Antibody variants against a bacterial DUF503 domain-containing protein

The starting design is an antibody Fv that sits across strands, loops and a helix of its target, a bacterial DUF503 domain-containing protein.

Target sequence: MVVGVMQVELFIHGAQNLKAKRAVVKSLIGRCRARFPVSCAEVGHRDLWQRTTIGFTIVEKDEASADRILQKVIVELERSSLAEIIRQDMELIHY

Starting design: VH: QITLKESGPTLVKPTQTLTLTCTFSGFSLSTSGVQVSWIRQPPGKALEWLASIFSSDFKVYNPSLKSRLTVTKDTSKNQVVLTMTNMDPVDTATYYCARVRNSAFAYWGQGTLVTVSS VL: DIQMTQSPSSLSTSVGDRVTITCRASQDINKFLAWYQQKPGKAPKLLIYDATNLQSGVASRFSGSGSGTDFTFTISSLQPEDVATYFCQQILILLFTFGQGTKLEIK

Modelled complex:
Amino acid sequence: MVVGVMQVELFIHGAQNLKAKRAVVKSLIGRCRARFPVSCAEVGHRDLWQRTTIGFTIVEKDEASADRILQKVIVELERSSLAEIIRQDMELIHY
Amino acid sequence: QITLKESGPTLVKPTQTLTLTCTFSGFSLSTSGVQVSWIRQPPGKALEWLASIFSSDFKVYNPSLKSRLTVTKDTSKNQVVLTMTNMDPVDTATYYCARVRNSAFAYWGQGTLVTVSS
Amino acid sequence: DIQMTQSPSSLSTSVGDRVTITCRASQDINKFLAWYQQKPGKAPKLLIYDATNLQSGVASRFSGSGSGTDFTFTISSLQPEDVATYFCQQILILLFTFGQGTKLEIK
């Protein structure tokens, strides 16, 4: 059993206030939850207008499956055009 | 393993257009979240950021220079190109390209001095 | 724009001394500040990011502290090779801005 953990830091170039930022974050989280078998939430920079860190977790049978799904999450975040990825960190943990 | 190098003319006349190329290795603009930036430094003066381009093709320009700047990329050639129009002697500077990591300029080219004079 | 003000503009001190350089931002930048070293004729070298994080391969005598608007860069024991100009930079927003620099010399 493999647990995939990923953190992605995003820059939200269109946000002019905290309310606008939170709407973008909610949209990104909703899109990822709807399309991928992941748990996700905003885990950092909650008070910043143009920065957020979103955390993702997944349980899969092997590293290849976990990595493949998390890479698709990255592609989905970029396709949104609502934010730019400025950092990503991923860890695959065996149990 | 990451390197960047600036190339282009070292002397331009006032009003001409400057085109600089950043050629790099050890990373690719096909990788998500990659950002390359152009920065200049007039002799003896502070650094001034000019423009950035992301692997997504998202672009950001220094607002004071935006009307004069264009940044583009060629992912297959590992190149980023800066174009600056209507050059003036005050634009004489060393021009750098840099790879951004952790929001900071972690890797720099050696720079190229561009002199603008008649 | 976020303006960055460094002090002092120049500093002359002895090998082995503790060096302190300060940087002030015109508005709250959280911990999103970088420090660079630049030797004459060379490109800047990143020393510290996120105010306190030492870049890989940078000597442990270099350190940074602060948050919000006031930041400090420290060399715990000055070495001869540390003669350079040091710059701060805000890294909070993509409109990057730099301090004017602090020229460090040895007496």

Residues are numbered sequentially along each chain, not by an antibody scheme. Heavy-chain Ser32 hydrogen-bonds to target Glu78 and, through its backbone, Gln88. Heavy-chain Phe54 and Phe58 rest against target Glu84, also reaching Ile86 and His13 respectively, while heavy-chain Ser56 hydrogen-bonds to that glutamate. Target Arg51 forms hydrogen bonds with heavy-chain Ser103 and the backbone of light-chain Ile91 and Leu92. Light-chain Phe32 lies against target His45, Leu48 and Arg51, and light-chain Leu94 meets target Phe11.

All structures and binding changes here are computed, not measured, with each outcome reflecting how a structure prediction model scores the variant's interface.

1. What does light-chain Phe32Asp do in CDR-L1? Result: Predicted binding is greatly reduced, and the starting design remains the current lead. The ring lies against target His45, Leu48 and Arg51, whereas the aspartate variant cannot be placed with confidence. Losing that broad surface is a likely cause, but there are no reliable new contacts to examine.

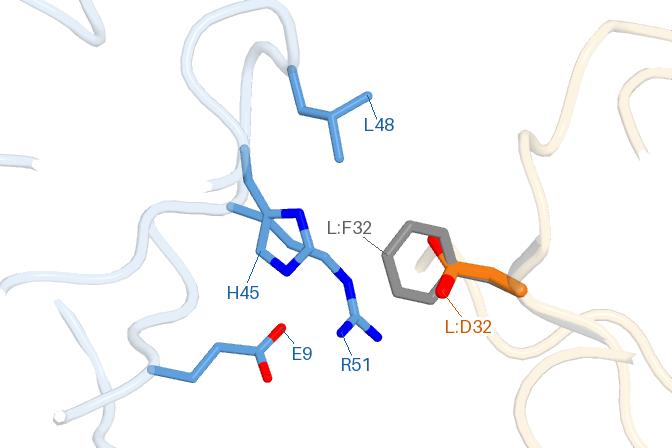
Light-chain Phe32Asp is laid onto the earlier pose, with the old side chain gray, the new one orange, and target Glu9, His45, Leu48 and Arg51 blue. Dashes in these pictures mark polar contacts in a single prediction; the description keeps to bonds found in a majority of the models.

2. How does heavy-chain Ser103Met fare in CDR-H3? Result: It is superior by the score and becomes the current lead. Serine's hydrogen bond to target Arg51 gives way to methionine packing against target Phe11 and Ile86, nonpolar residues that plausibly suit a flexible, hydrophobic partner. Heavy-chain Ser55 and Ser56 also gain contact with target Glu78. Light-chain Leu92 loses its backbone bond to target Arg51, though this reappears in later models.

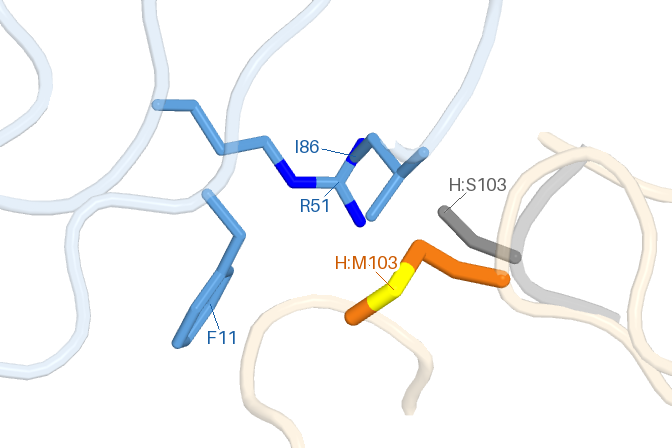
Heavy-chain Ser103Met is shown with target Phe11, Arg51 and Ile86.

3. What follows from heavy-chain Phe54Thr in CDR-H2? Result: The mutation is expected to hurt and is set aside. Threonine keeps the contact with target Glu84 and adds a hydrogen bond to it. However, heavy-chain Ser32 loses its backbone bond to target Gln88, and heavy-chain Ser55 and Ser56 lose their hold on target Glu78. The ring may help position these neighbors.

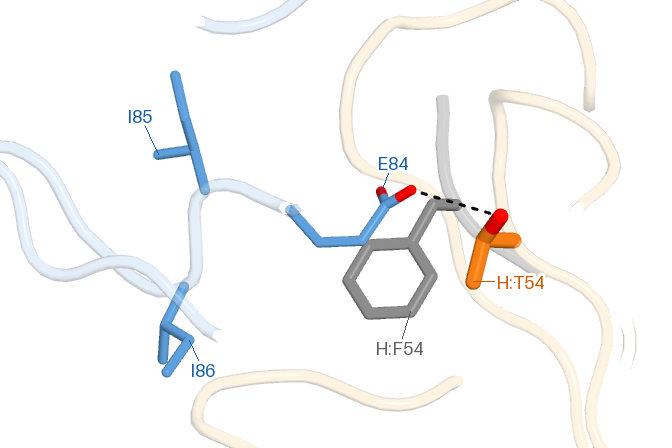
Heavy-chain Phe54Thr appears beside target Glu84, Ile85 and Ile86.

4. How does light-chain Phe32Met compare with the current lead? Result: It is inferior by the score, so phenylalanine stays. Methionine only grazes target His45 and Arg51 and no longer reaches Leu48. Heavy-chain Ser55 and Ser56 again lose their contacts with target Glu78. Hydrophobic character alone seems a poor substitute for the flat ring.

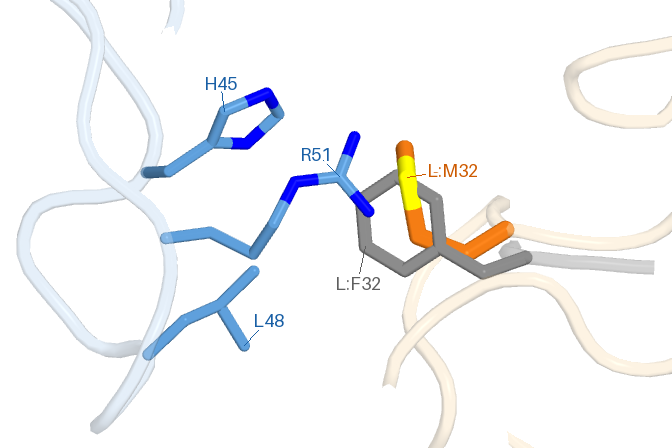
Light-chain Phe32Met is drawn with target His45, Leu48 and Arg51.

5. What is the effect of light-chain Ile93Thr in CDR-L3? Result: Predicted binding is improved, and the mutation joins heavy-chain Met103 in the current lead. Isoleucine brushes target Phe11 and Gln50, and threonine has only a faint contact with Phe11 here. These contacts do not explain the gain.

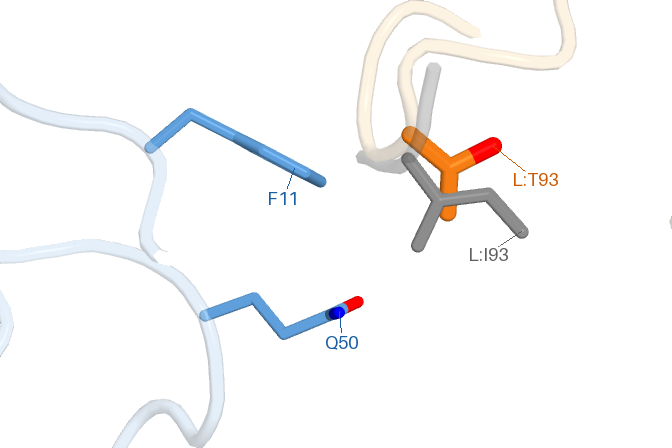
Light-chain Ile93Thr is shown near target Phe11 and Gln50.

6. What happens with heavy-chain Ser32Pro in CDR-H1? Result: It is expected to help and is carried forward. Serine's hydrogen bond to target Glu78 goes, but proline nestles against target Ile74 and Glu78 and keeps the backbone bond to Gln88. Its compact ring probably fits this helix surface well and may also steady the loop.

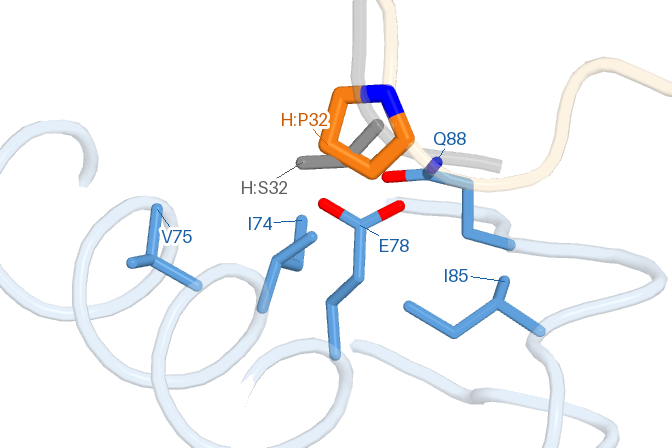
Heavy-chain Ser32Pro appears with target Ile74, Val75, Glu78, Ile85 and Gln88.

7. How does light-chain Phe32Asn fare? Result: This variant is far inferior by the score and is dropped. Asparagine hydrogen-bonds to target Arg51 but gives up the ring's packing against His45, Leu48 and Arg51. Heavy-chain Met103, which rests on that arginine in the current lead, loses the contact too. A polar bond apparently cannot make up for the lost surface.

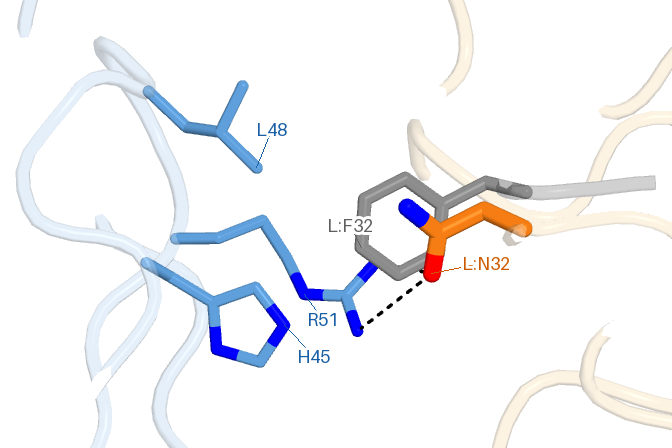
Light-chain Phe32Asn is shown beside target His45, Leu48 and Arg51.

8. What does heavy-chain Arg101Lys do in CDR-H3? Result: Predicted binding is essentially unchanged, and the current lead keeps arginine. Neither positively charged side chain has a lasting contact with the target, which may be why the exchange is tolerated. The backbone bond from light-chain Leu92 to target Arg51 disappears without evident cost.

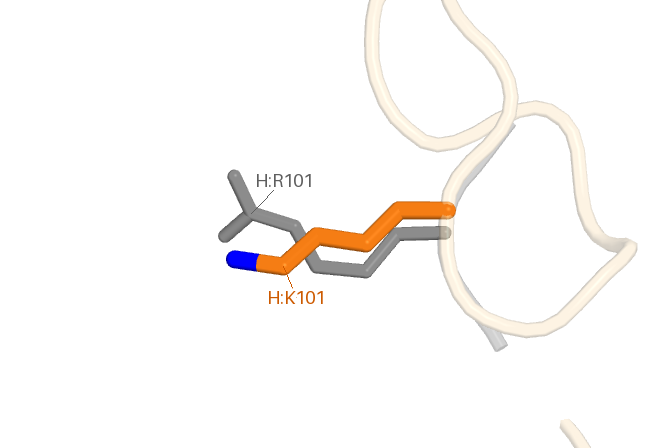
Heavy-chain Arg101Lys is shown with no target residue close enough to draw.

9. What comes of heavy-chain Phe58Arg in CDR-H2? Result: Predicted binding is reduced, so the mutation is not kept. Like phenylalanine, arginine lies against target His13 and Glu84, and it adds a hydrogen bond to the first and a salt bridge to the second. Heavy-chain Ser56 also gains a backbone bond to target Glu78. The added contacts leave the decline unexplained, although drawing a charge out of water can be costly.

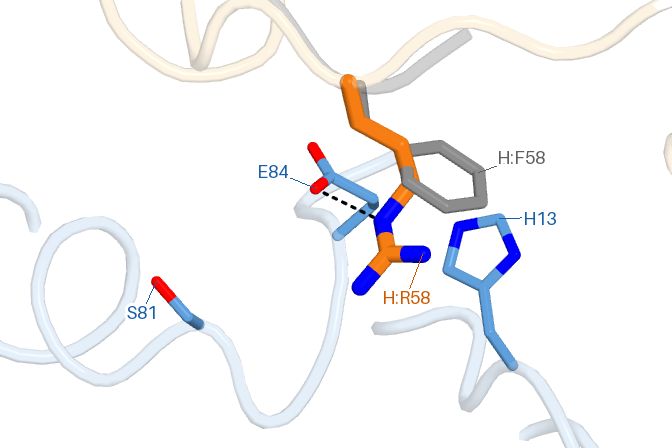
Heavy-chain Phe58Arg is drawn with target His13, Ser81 and Glu84.

10. How does heavy-chain Ser56Lys, in the same loop, compare? Result: It is expected to hurt badly, and serine stays. Lysine replaces the hydrogen bond to target Glu84 with a salt bridge, remains against Glu78, and bonds to the target backbone at Glu78, Ser80 and Ala83. These contacts do not account for the loss. Possibly a long, charged side chain is hard to accommodate where serine fits.

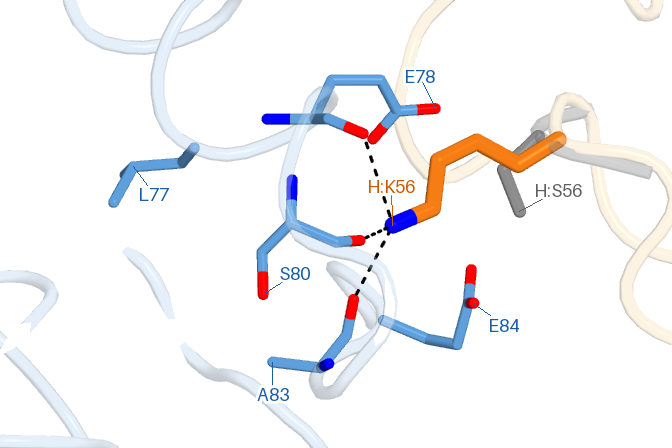
Heavy-chain Ser56Lys appears among target Leu77, Glu78, Ser80, Ala83 and Glu84.

11. What is the effect of light-chain Leu92Glu in CDR-L3? Result: The variant is about level by the score, and the current lead stands. Leucine bonds through its backbone to target Arg51, while glutamate merely skims Phe11 and Arg51. No salt bridge appears despite the opposite charges, and this side chain seems to matter little.

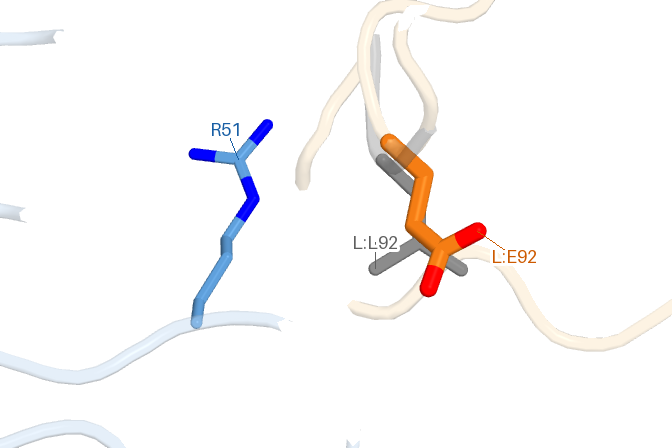
Light-chain Leu92Glu is shown with target Arg51.

12. What happens with heavy-chain Pro32Gly in CDR-H1? Result: Glycine is inferior by the score, so proline is retained. Packing against target Ile74 and Glu78 and the backbone bond to Gln88 give way to faint contacts with Glu78 and Gln88. Heavy-chain Gly33 gains a backbone bond to target Glu78, apparently too little to replace proline's surface and rigidity.

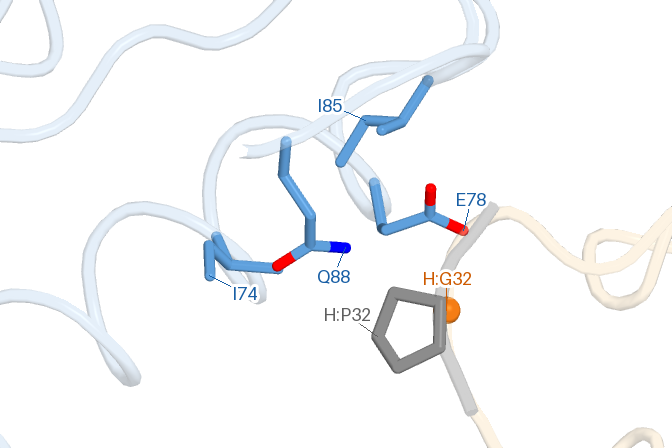
Heavy-chain Pro32Gly is drawn beside target Ile74, Glu78, Ile85 and Gln88.

13. What does heavy-chain Gln35Glu do in CDR-H1? Result: Predicted binding is reduced, and glutamine remains. Neither residue touches the target consistently, so the contacts offer no explanation. The added negative charge might act indirectly on nearby antibody loops.

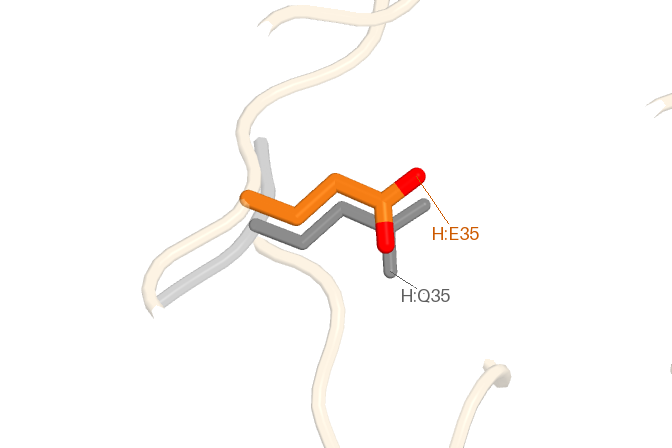
Heavy-chain Gln35Glu appears with no target residue near enough to draw.

14. How does light-chain Thr93Val fare in CDR-L3? Result: It is far inferior by the score, and threonine stays. Both residues lightly brush target Phe11 and Gln50, but with valine, heavy-chain Met103 loses its packing against target Arg51. Valine resembles threonine in shape and, like isoleucine, lacks its hydroxyl. That group may therefore support the interface indirectly.

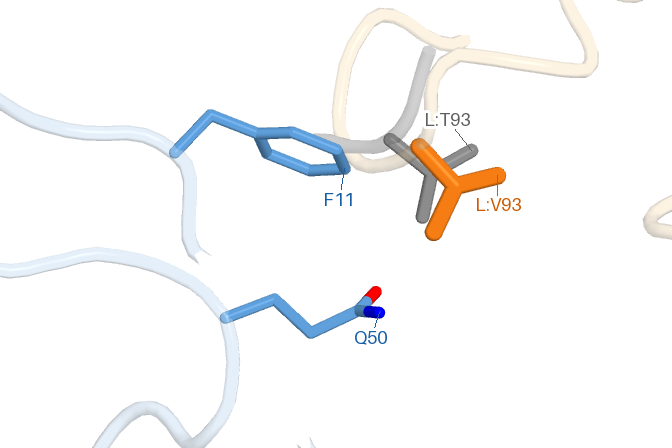
Light-chain Thr93Val is shown near target Phe11 and Gln50.

15. What follows from heavy-chain Met103Phe in CDR-H3? Result: Predicted binding is sharply reduced, so methionine is kept. Methionine rests against target Arg51 and Ile86, and phenylalanine meets both as well as Phe11. The contacts alone do not explain the drop, but a rigid ring may fit less comfortably than a flexible chain.

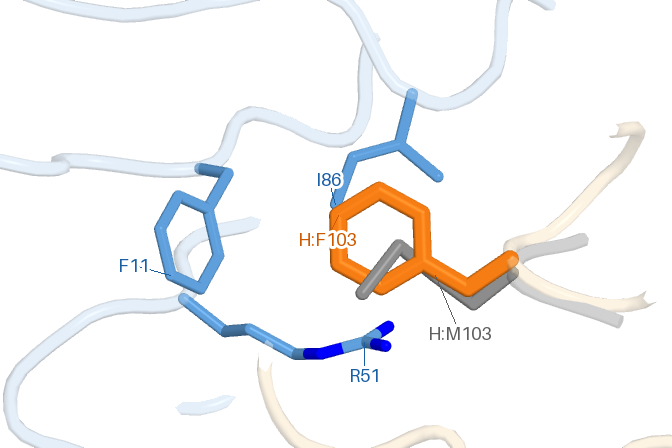
Heavy-chain Met103Phe appears with target Phe11, Arg51 and Ile86.

16. What comes of light-chain Asn30Met in CDR-L1? Result: The mutation is expected to hurt and is not adopted. Asparagine scarcely reaches target Leu48, whereas methionine settles against it. This added nonpolar contact gives no clear reason for the decline.

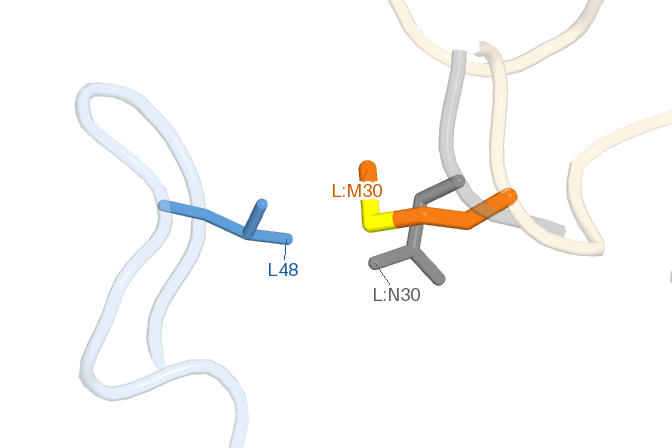
Light-chain Asn30Met is drawn beside target Leu48.

The best design overall carries heavy-chain Ser32Pro + heavy-chain Ser103Met + light-chain Ile93Thr. It is far superior to the start by the score, and its interface is predicted with moderate confidence.

Final design: VH: QITLKESGPTLVKPTQTLTLTCTFSGFSLSTPGVQVSWIRQPPGKALEWLASIFSSDFKVYNPSLKSRLTVTKDTSKNQVVLTMTNMDPVDTATYYCARVRNMAFAYWGQGTLVTVSS VL: DIQMTQSPSSLSTSVGDRVTITCRASQDINKFLAWYQQKPGKAPKLLIYDATNLQSGVASRFSGSGSGTDFTFTISSLQPEDVATYFCQQILTLLFTFGQGTKLEIK

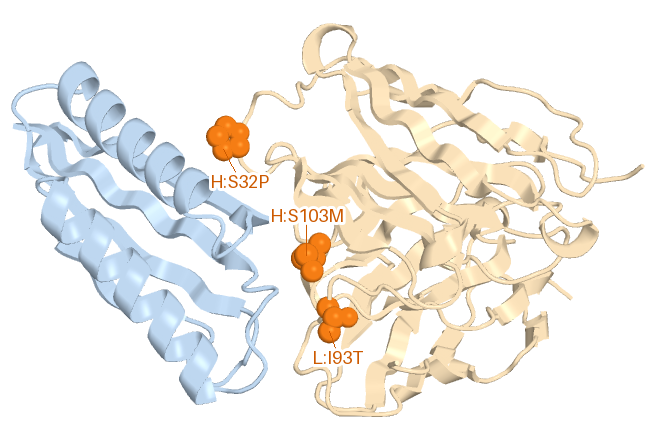
The whole final complex shows the target in pale blue and the binder in pale orange, with side chains that differ from the start as orange spheres.

Against this target, the predictions favor well-fitted packing. They favor phenylalanine at light-chain 32 against target His45, Leu48 and Arg51, and at heavy-chain 54 and 58 around target Glu84. They prefer proline at heavy-chain 32 against target Ile74 and Glu78, and flexible methionine at heavy-chain 103 against target Arg51 and Ile86. Small hydroxyl-bearing residues are preferred at heavy-chain 56, which bonds to target Glu84, and at light-chain 93. Untested positions complete the modelled interface: heavy-chain Ser55 and Asn102 bond to target Glu78 and Arg87 respectively, the light-chain Ile91 backbone bonds to target Arg51, and light-chain Leu94 meets target Phe11.

The predictions disfavor trading those aromatic rings for polar side chains, or placing long, positive residues at heavy-chain 56 or 58, even when salt bridges form. They also count against heavy-chain Gly32, Glu35 and Phe103, and light-chain Met30, Met32 and Val93. Extra contacts alone are a poor guide to predicted binding on this surface.